Reshaping an antibody against an Enterococcus helix-turn-helix domain

The starting design was an antibody Fv aimed at a helix-turn-helix domain-containing protein from Enterococcus cecorum. All structures and binding effects described here were computed, not measured.

Target sequence: MWEKIAYQLKKKGITKYRLAQLSGLSEETLTNIKLGRSKNPSFFTIYKISVALDISLESLIPDEWKE

Starting Fv: VH: QVQLQESGPGLVKPSETLSLTCTVSGGSISDPDAYWGWIRQPPGKGLEWIGSIDDEGSTNYNPSLKSRVTISVDTSKNQFSLKMNSMTAADTAVYYCARRTIYLDESPYGDSTSYFEYWGQGTLVTVSS VL: QSALTQPPSVSGAPGQRVAISCTGSSANVRYGFIAHWYQQLPRTAPKLLIYGKNNRASGVPDRFSGSQSGTSASLVITGLQPEDEADYFCQSLDFTTQPRVFGTGTKVTVL

In silico complex, binder last:
């Protein structure tokens, strides 16, 4: 999950902090995803991230889920 | 246990730059769980957050102070620092360094936040000619 | 910076219950208001008292508790003791710009 988010952050040249501002999620929420403490982020959290990054939800799906 | 200790000058002349260092012991400044911050308190007044550094090395500053504040880390000395330019009498305060710890909220709509778990003892900085 | 609003002072006799409010705005809330609380004894550094919904920091007596509802939080001290005479600050997050914000502070006086 975080690997897909991190790719988009690098591609768009924005920080995790800026993603927090754009998504309305706390930076702490994003850090918990990055560090693996939030193993199953809610659909709402992932939706907020996808809207903030202006990408599809499918773009955030881990490759392991695409058999 | 994590312990923090501020060091630096107690007196700064107007228009000069304040430079404070916080030494961390009982833990690593590179801990990905930790954020390091500076908070000040004018005599007899409330607490004002100055800024912090996140787990990726990005700095976060109070918008009212952002133009004259720099926070940095020296991992080799297990220290982080505050520099504040253009000091005035209004900047006279006790300056604290602190460690910010993330509060995990596992609810479906919960927002994780953070709290300042460990504080230094504070150092008084007086701005006077 | 918008601060979280607290009453400037509250007082109580030994053994009584006091409550300290901390009021934010919609900028401090997404899906619940979470405030952390600090105690500052005279001439000392603040120390963590309550974090999250109602977690006491190490060594904090169970007479201290916290609660949250809407845009407001409350710190409650039951069985008030002379050593509880201190300043109390709440702290939260402004989600629009992400600064960490403190409350205006409340002085507790033990009569």
């Amino acid at each position: 999950m975080w690997e897909k988010i991190a790719y988009q952050l690098k591609k768009k040249g924005i920080t995790k902090y800026r993603l927090a501002q754009l998504s309305g999620l706390s930076e702490e929420t994003l850090t918990n995803i990055k560090l693996g403490r939030s193993k199953n982020p809610s659909f709402f959290t992932i939706y907020k991230i996808s809207v903030a990054l202006d990408i599809s939800l499918e773009s955030l799906i881990p490759d392991e889920w695409k058999e | 246990q994590v312990q923090l200790q501020e060091s630096g000058p107690g007196l700064v002349k107007p228009s000069e730059t304040l430079s404070l260092t916080c030494t961390v012991s009982g833990g690593s400044i590179s801990d990905p769980d930790a954020y390091w911050g500076w908070i000040r308190q004018p005599p007899g007044k409330g607490l004002e957050w100055i800024g912090s550094i996140d787990d990726e090395g990005s700095t976060n500053y109070n918008p009212s102070l952002k133009s004259r504040v720099t926070i940095s880390v020296d991992t080799s000395k297990n220290q982080f620092s505050l520099k504040m330019n253009s000091m005035t009498a209004a900047d006279t305060a006790v300056y604290y360094c602190a460690r910010r710890t993330i509060y995990l909220d596992e609810s479906p709509y919960g927002d994780s936040t953070s709290y300042f778990e460990y504080w230094g003892q504070g150092t008084l900085v007086t701005v006077s000619s | 910076q918008s601060a979280l609003t607290q009453p400037p002072s509250v007082s109580g006799a030994p053994g009584q219950r006091v409550a300290i409010s901390c009021t934010g705005s919609s900028a401090n809330v997404r899906y619940g208001f979470i405030a952390h609380w600090y105690q500052q004894l005279p001439r000392t550094a603040p120390k963590l008292l309550i974090y999250g919904k109602n977690n006491r920091a190490s060594g904090v007596p169970d007479r201290f508790s916290g609660s949250q509802s809407g845009t407001s939080a409350s710190l409650v001290i039951t069985g008030l003791q002379p050593e509880d005479e201190a300043d109390y600050f709440c702290q939260s997050l402004d989600f629009t710009t992400q600064p960490r914000v403190f409350g205006t502070g409340t002085k507790v006086t033990v009569l």

Antibody residues carry H: or L: for the heavy or light chain and are numbered sequentially along each. Residues without a prefix belong to the target.

The Fv sat across the stretch from Ser26 to Asn32, with CDR-H3 lying over Glu28 and reaching out to Phe44. CDR-H1 and CDR-H2 offered acidic side chains to Arg37 and Lys34, while CDR-L3 met Tyr17, Ser26 and Glu28. Each variant was built on and compared with the best design so far, called the reference.

1. H:Asp54Ser + H:Asp55Tyr replaced two CDR-H2 aspartates, the first close to the like charge of Glu27 and the second salt-bridged to Lys34. The pair was predicted to be harmful. No reliable pose emerged, but losing the salt bridge may have outweighed any relief from repulsion.

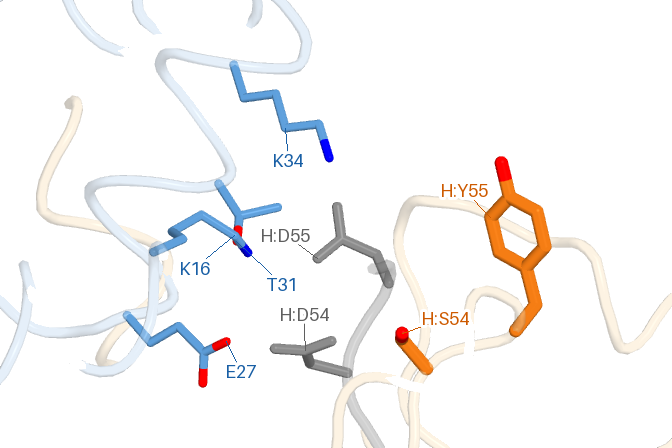
H:Asp54Ser + H:Asp55Tyr overlaid on the earlier pose near Lys16, Glu27 and Lys34, with old side chains gray, new ones orange and target residues blue. The close-ups each come from a single predicted structure, whose polar contacts are dashed; the text goes by what most predictions agree on, which may be fewer bonds.

2. H:Thr101Ser + H:Ile102Pro altered CDR-H3, where the threonine had no lasting target contact and the isoleucine rested against Glu28 and Thr31. This variant was less likely to bind, by the model, which could not place it with confidence. Proline restricts the backbone and may have distorted the loop.

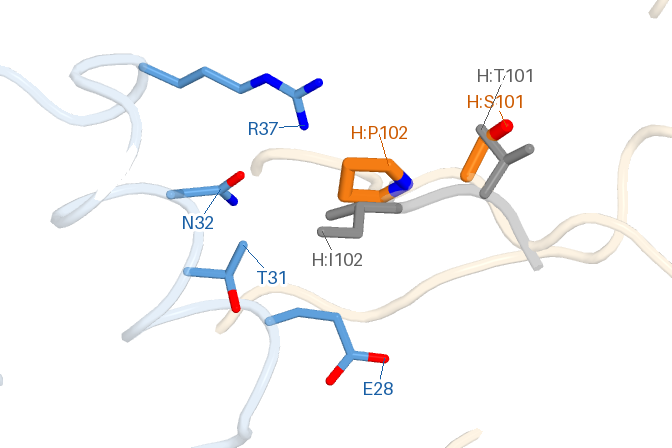
H:Thr101Ser + H:Ile102Pro near Glu28, Thr31 and Asn32.

3. H:Leu104Tyr + L:Pro99Tyr changed a CDR-H3 leucine lying against Asn32 and a CDR-L3 proline without a steady contact. The result was a predicted gain, and it became the reference. H:Tyr104 kept Asn32, reached Arg37 and hydrogen-bonded to that residue's backbone, while L:Tyr99 stayed off the target. The longer reach of H:Tyr104 was the likelier cause, though this pair could not establish it.

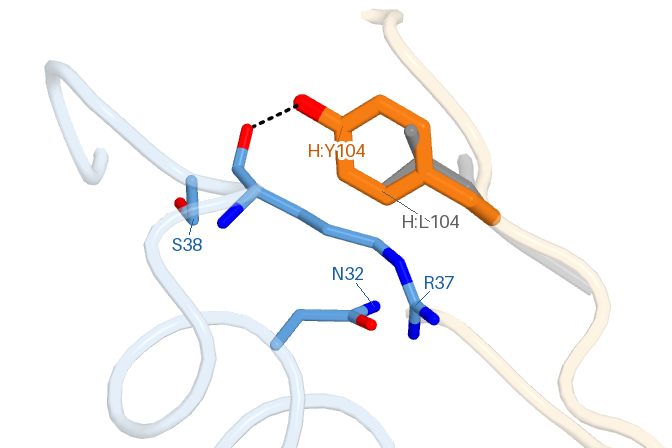
H:Leu104Tyr beside Asn32, Arg37 and Ser38.

4. H:Pro32Glu replaced a CDR-H1 proline that leaned on Leu35. The substitution was expected to enhance affinity and was carried forward. The glutamate still touched Leu35, while the salt bridge to Lys16 passed from H:Asp54 to H:Asp55. Its own contacts did not explain the gain, although an acid may suit this lysine-rich neighborhood.

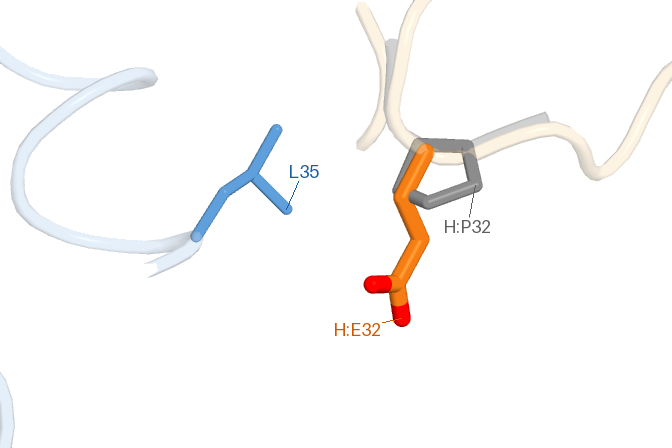
H:Pro32Glu next to Leu35.

5. H:Ile102Phe + H:Tyr104Leu enlarged the residue on Glu28 and Thr31 and removed the tyrosine spanning Asn32, Arg37 and Ser38. Together they gave a predicted loss. Phenylalanine kept the isoleucine's partners, but leucine reached only Asn32, so the smaller footprint plausibly contributed.

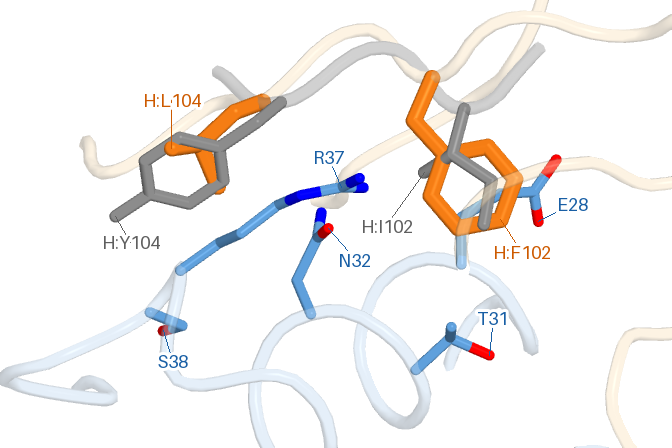
H:Ile102Phe + H:Tyr104Leu with Glu28, Thr31, Asn32, Arg37 and Ser38.

6. H:Ile102His changed only the isoleucine against Glu28 and Thr31. It was predicted to be harmful. Histidine touched the same residues, but H:Tyr104 lost its hydrogen bond to the Arg37 backbone. A branched aliphatic side chain may fit here better than a ring.

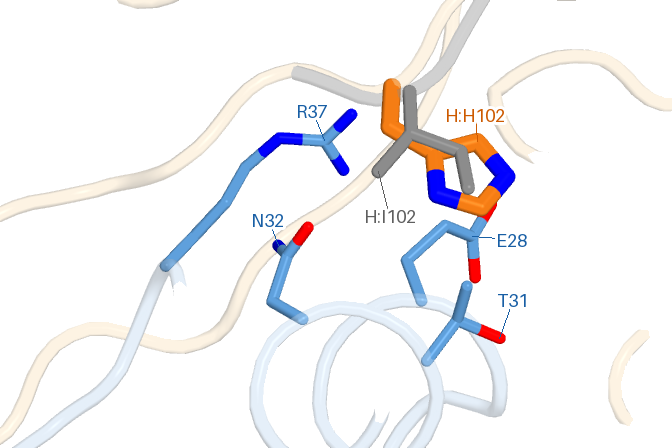
H:Ile102His beside Glu28 and Thr31.

7. H:Tyr35Met + H:Asp54Tyr + H:Asp111Thr touched all three heavy-chain loops. The tyrosine had contacted Glu27 and Glu28 and hydrogen-bonded to Thr31, H:Asp54 had pressed against Glu27, and H:Asp111 had no steady partner. By the model, this variant was more likely to bind, making it the new reference. H:Met35 made no lasting contact, but H:Tyr54 lay against Tyr17 and Glu27, and H:Thr111 hydrogen-bonded to Ser26 and Thr29. H:Glu32 now paired with Lys34, replacing H:Asp55 and H:Glu56 there. Trading acids for neutral side chains near an acidic patch probably helped, though no substitution could be credited alone.

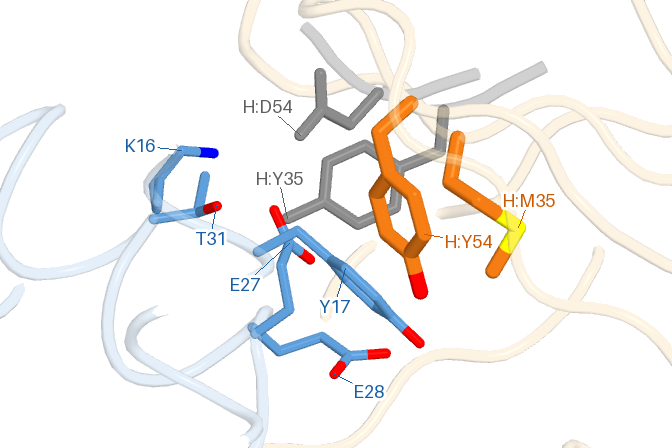
H:Tyr35Met + H:Asp54Tyr near Tyr17, Glu27, Glu28 and Thr31.

8. H:Thr113Gln + L:Leu93Pro replaced residues that only grazed Glu28 and Ser26, respectively. The pair was predicted to be harmless but no better, so the reference stayed. Glutamine still brushed Glu28 and proline made no steady contact, suggesting that neither original side chain contributed much.

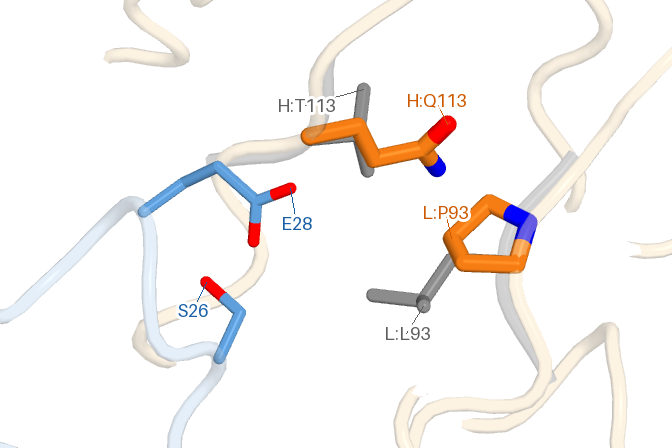
H:Thr113Gln + L:Leu93Pro near Ser26 and Glu28.

9. H:Glu56Gln + H:Ser112Glu changed two well-connected residues. The glutamate had lain along Thr15 and Lys16, hydrogen-bonding to the backbone of Lys16 and Tyr17, and the serine had engaged Ser26, Glu28, Thr29 and Asn32. A large predicted loss followed. H:Gln56 let go of the target, perhaps because an amide suits backbone NH groups less well than a carboxylate. H:Glu112 kept the serine's contacts but brought negative charge beside Glu28.

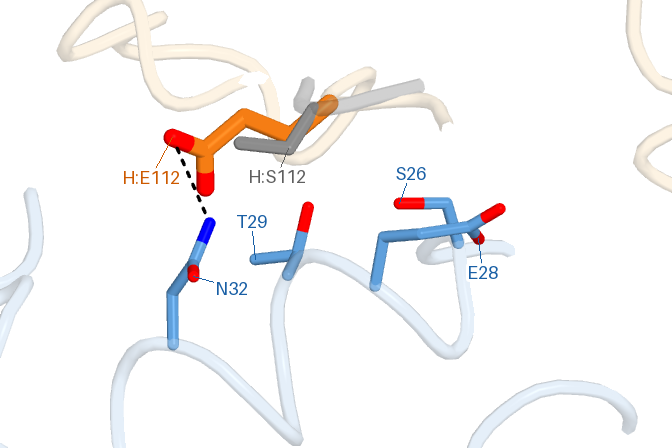
H:Ser112Glu among Ser26, Glu28, Thr29 and Asn32.

10. H:Tyr54Arg + L:Tyr31Arg exchanged the ring on Tyr17 and Glu27 and the CDR-L1 ring on Phe44. This was expected to reduce affinity sharply. H:Arg54 kept the same neighbors without forming a salt bridge to Glu27, and L:Arg31 left Phe44 and merely skimmed Gly24. Lost aromatic packing was a plausible cause.

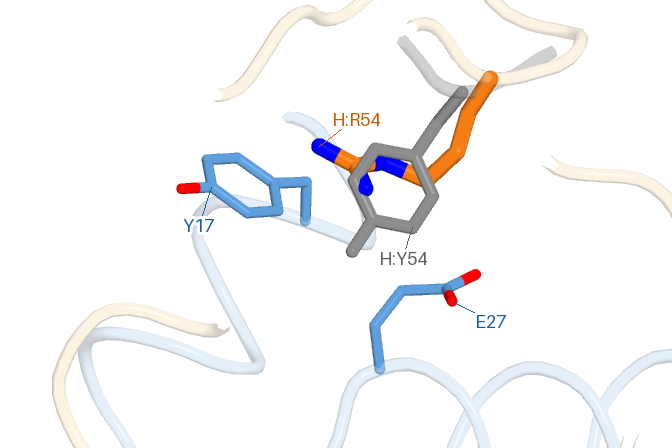
H:Tyr54Arg beside Tyr17 and Glu27.

11. L:Gln98Met replaced a CDR-L3 glutamine hydrogen-bonded to the backbone of Ala20, Leu25 and Glu27. The model rated the variant less likely to bind. Methionine settled against Gly24, Leu25 and Ser26, but that packing apparently could not make up for the amide's hydrogen bonds.

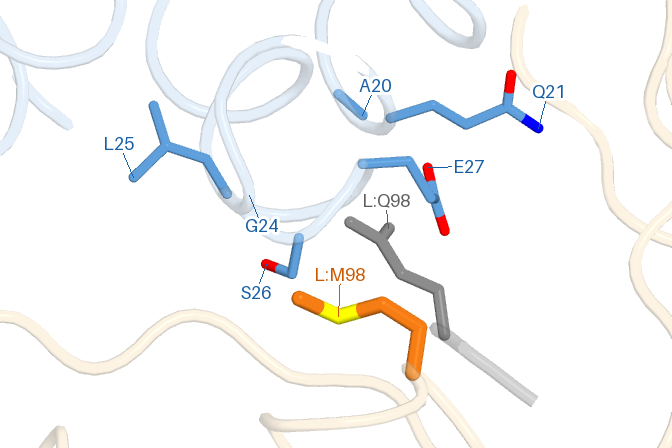
L:Gln98Met near Ala20, Gly24, Leu25, Ser26 and Glu27.

12. H:Tyr54Trp enlarged the ring resting on Tyr17 and Glu27. The outcome was a predicted loss. Tryptophan hydrogen-bonded to Glu27 and touched Thr31 but gave up Tyr17, and the salt bridges to Lys16 and Lys34 from nearby residues disappeared. The bulkier ring seemed to shift the fit.

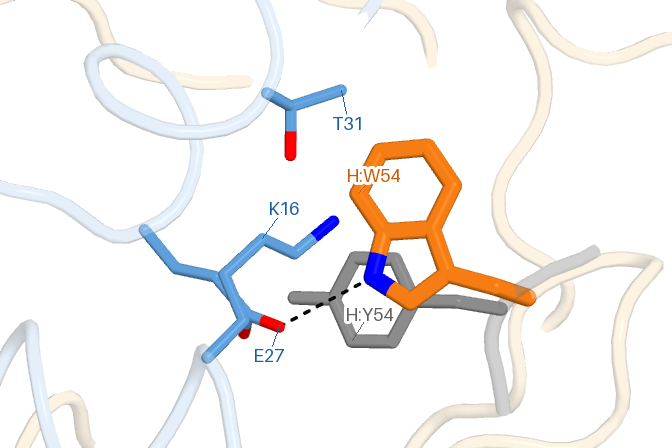
H:Tyr54Trp near Lys16, Glu27 and Thr31, with the old binder overlaid on the new pose.

13. H:Glu56Phe + H:Arg100Met removed the glutamate bonded to the Lys16 and Tyr17 backbone and the CDR-H3 arginine salt-bridged to Glu27 and Glu28. The pair was predicted to be very harmful. No dependable pose was found, but neither nonpolar side chain could have reproduced those polar interactions.

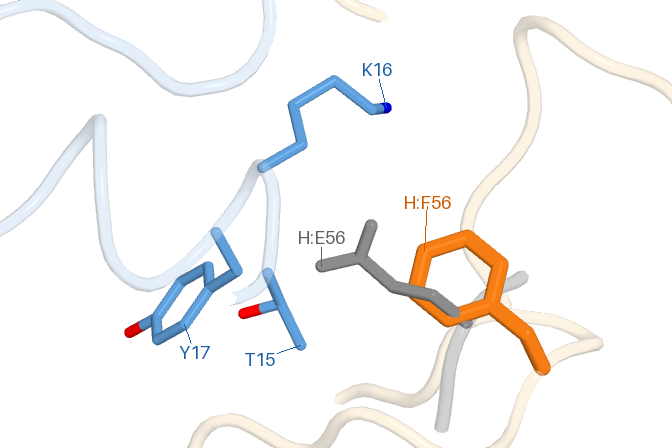
H:Glu56Phe overlaid on the earlier pose beside Thr15, Lys16 and Tyr17.

14. H:Thr113Lys + L:Gln98Met changed the threonine skimming Glu28 and the glutamine bonded to the target backbone. By the model, binding became far less likely, and the pose was uncertain. The drop was larger than with L:Gln98Met alone, suggesting that lysine added a cost despite the nearby acid.

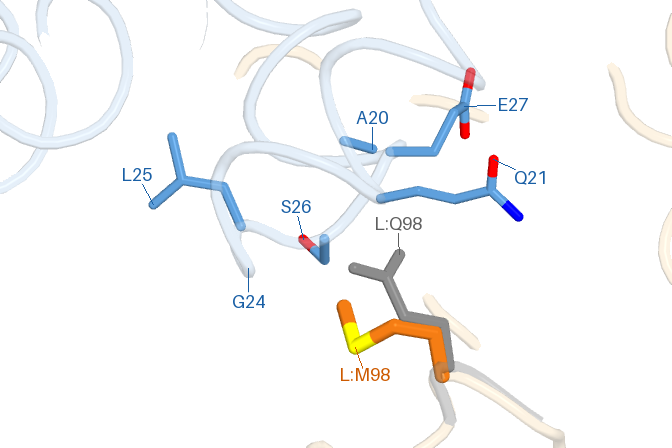
L:Gln98Met overlaid on the earlier pose near Ala20, Leu25 and Glu27.

15. H:Arg100Ser + H:Ser112Leu + L:Arg100Leu replaced both arginines paired with Glu28, along with the serine bonded to Ser26, Thr29 and Asn32. These substitutions were expected to reduce affinity greatly. The model settled on no convincing pose, plausibly because the target's acidic patch had lost its countercharges.

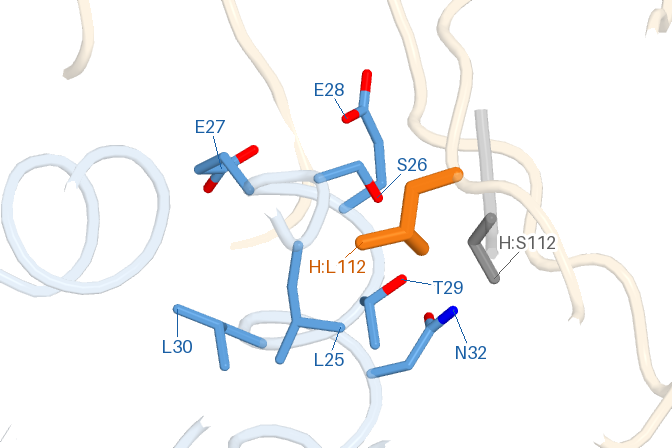
H:Ser112Leu overlaid on the earlier pose among Ser26, Glu28, Thr29 and Asn32.

16. H:Arg100His + H:Tyr104Leu + L:Leu93His changed the arginine bridging Glu27 and Glu28, the tyrosine across Asn32, Arg37 and Ser38, and the leucine grazing Ser26. They were predicted to be harmful. H:His100 hardly reached Glu28 and H:Leu104 kept only Asn32, losses that probably outweighed the contact of L:His93 with Ser26.

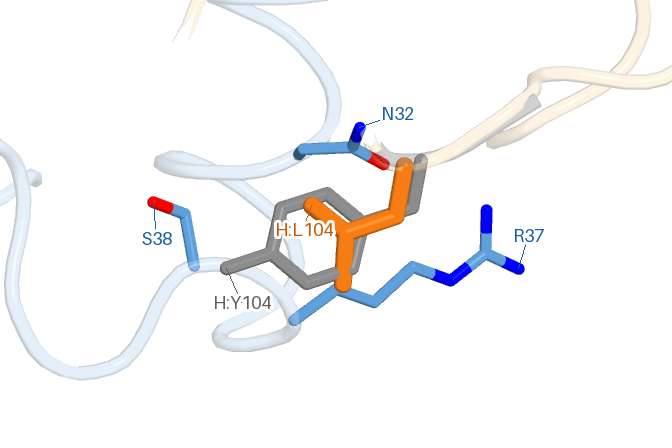
H:Tyr104Leu beside Asn32, Arg37 and Ser38.

17. H:Glu56Phe + H:Thr113Ser + H:Ser114Gly replaced the glutamate along Thr15 to Tyr17, the threonine brushing Glu28 and a serine hydrogen-bonded to Glu28. The predicted loss was large. H:Phe56 found no steady partner, H:Ser113 still only brushed Glu28, and H:Gly114 held it through the backbone alone. Every variant lacking H:Glu56 fared much worse, which implicated that glutamate, although it was never changed alone.

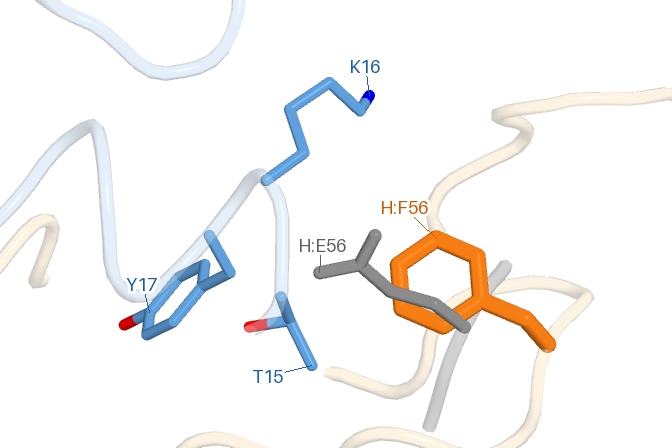
H:Glu56Phe near Thr15, Lys16 and Tyr17.

The best design was variant 7, carrying H:Pro32Glu + H:Tyr35Met + H:Asp54Tyr + H:Leu104Tyr + H:Asp111Thr + L:Pro99Tyr. It was predicted to be far more likely to bind than the starting Fv, though its modelled interface was only moderately certain.

Final Fv: VH: QVQLQESGPGLVKPSETLSLTCTVSGGSISDEDAMWGWIRQPPGKGLEWIGSIYDEGSTNYNPSLKSRVTISVDTSKNQFSLKMNSMTAADTAVYYCARRTIYYDESPYGTSTSYFEYWGQGTLVTVSS VL: QSALTQPPSVSGAPGQRVAISCTGSSANVRYGFIAHWYQQLPRTAPKLLIYGKNNRASGVPDRFSGSQSGTSASLVITGLQPEDEADYFCQSLDFTTQYRVFGTGTKVTVL

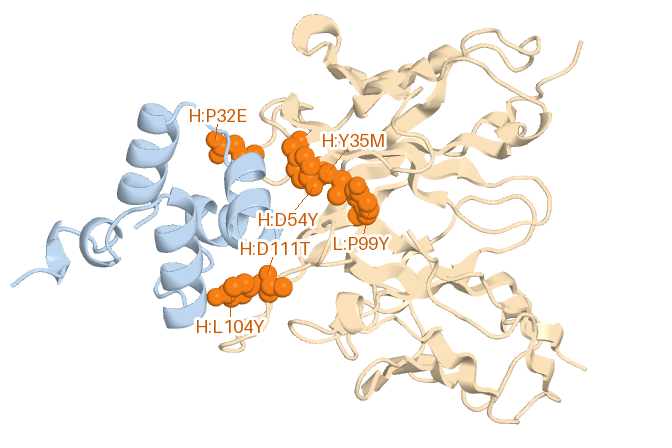
The final complex, with the target pale blue, the binder pale orange and side chains that differ from the start shown as orange spheres.

Overall, the predictions favored a binder that matched the target's charges patch by patch. The acidic center, Glu27 and Glu28, was best met by H:Arg100 and L:Arg100, with small polar residues at H:111, H:112 and H:114 bonding along Ser26 to Asn32. The basic rim of Lys16, Lys34 and Arg37 suited acids at H:55, H:32 and H:33. Exposed target backbone was served by H:Glu56 and L:Gln98.

For packing, the predictions favored isoleucine at H:102 and tyrosines at H:54 and H:104, with H:Tyr109 and L:Tyr31 against Phe44. They argued against extra acids beside Glu27 and Glu28, rings at H:102, tryptophan at H:54, and nonpolar replacements for the side chains that made the central salt bridges or bonded to the target backbone. Only the lessons at H:32, H:54, H:102 and L:98 had support from single substitutions, so the rest remained more tentative.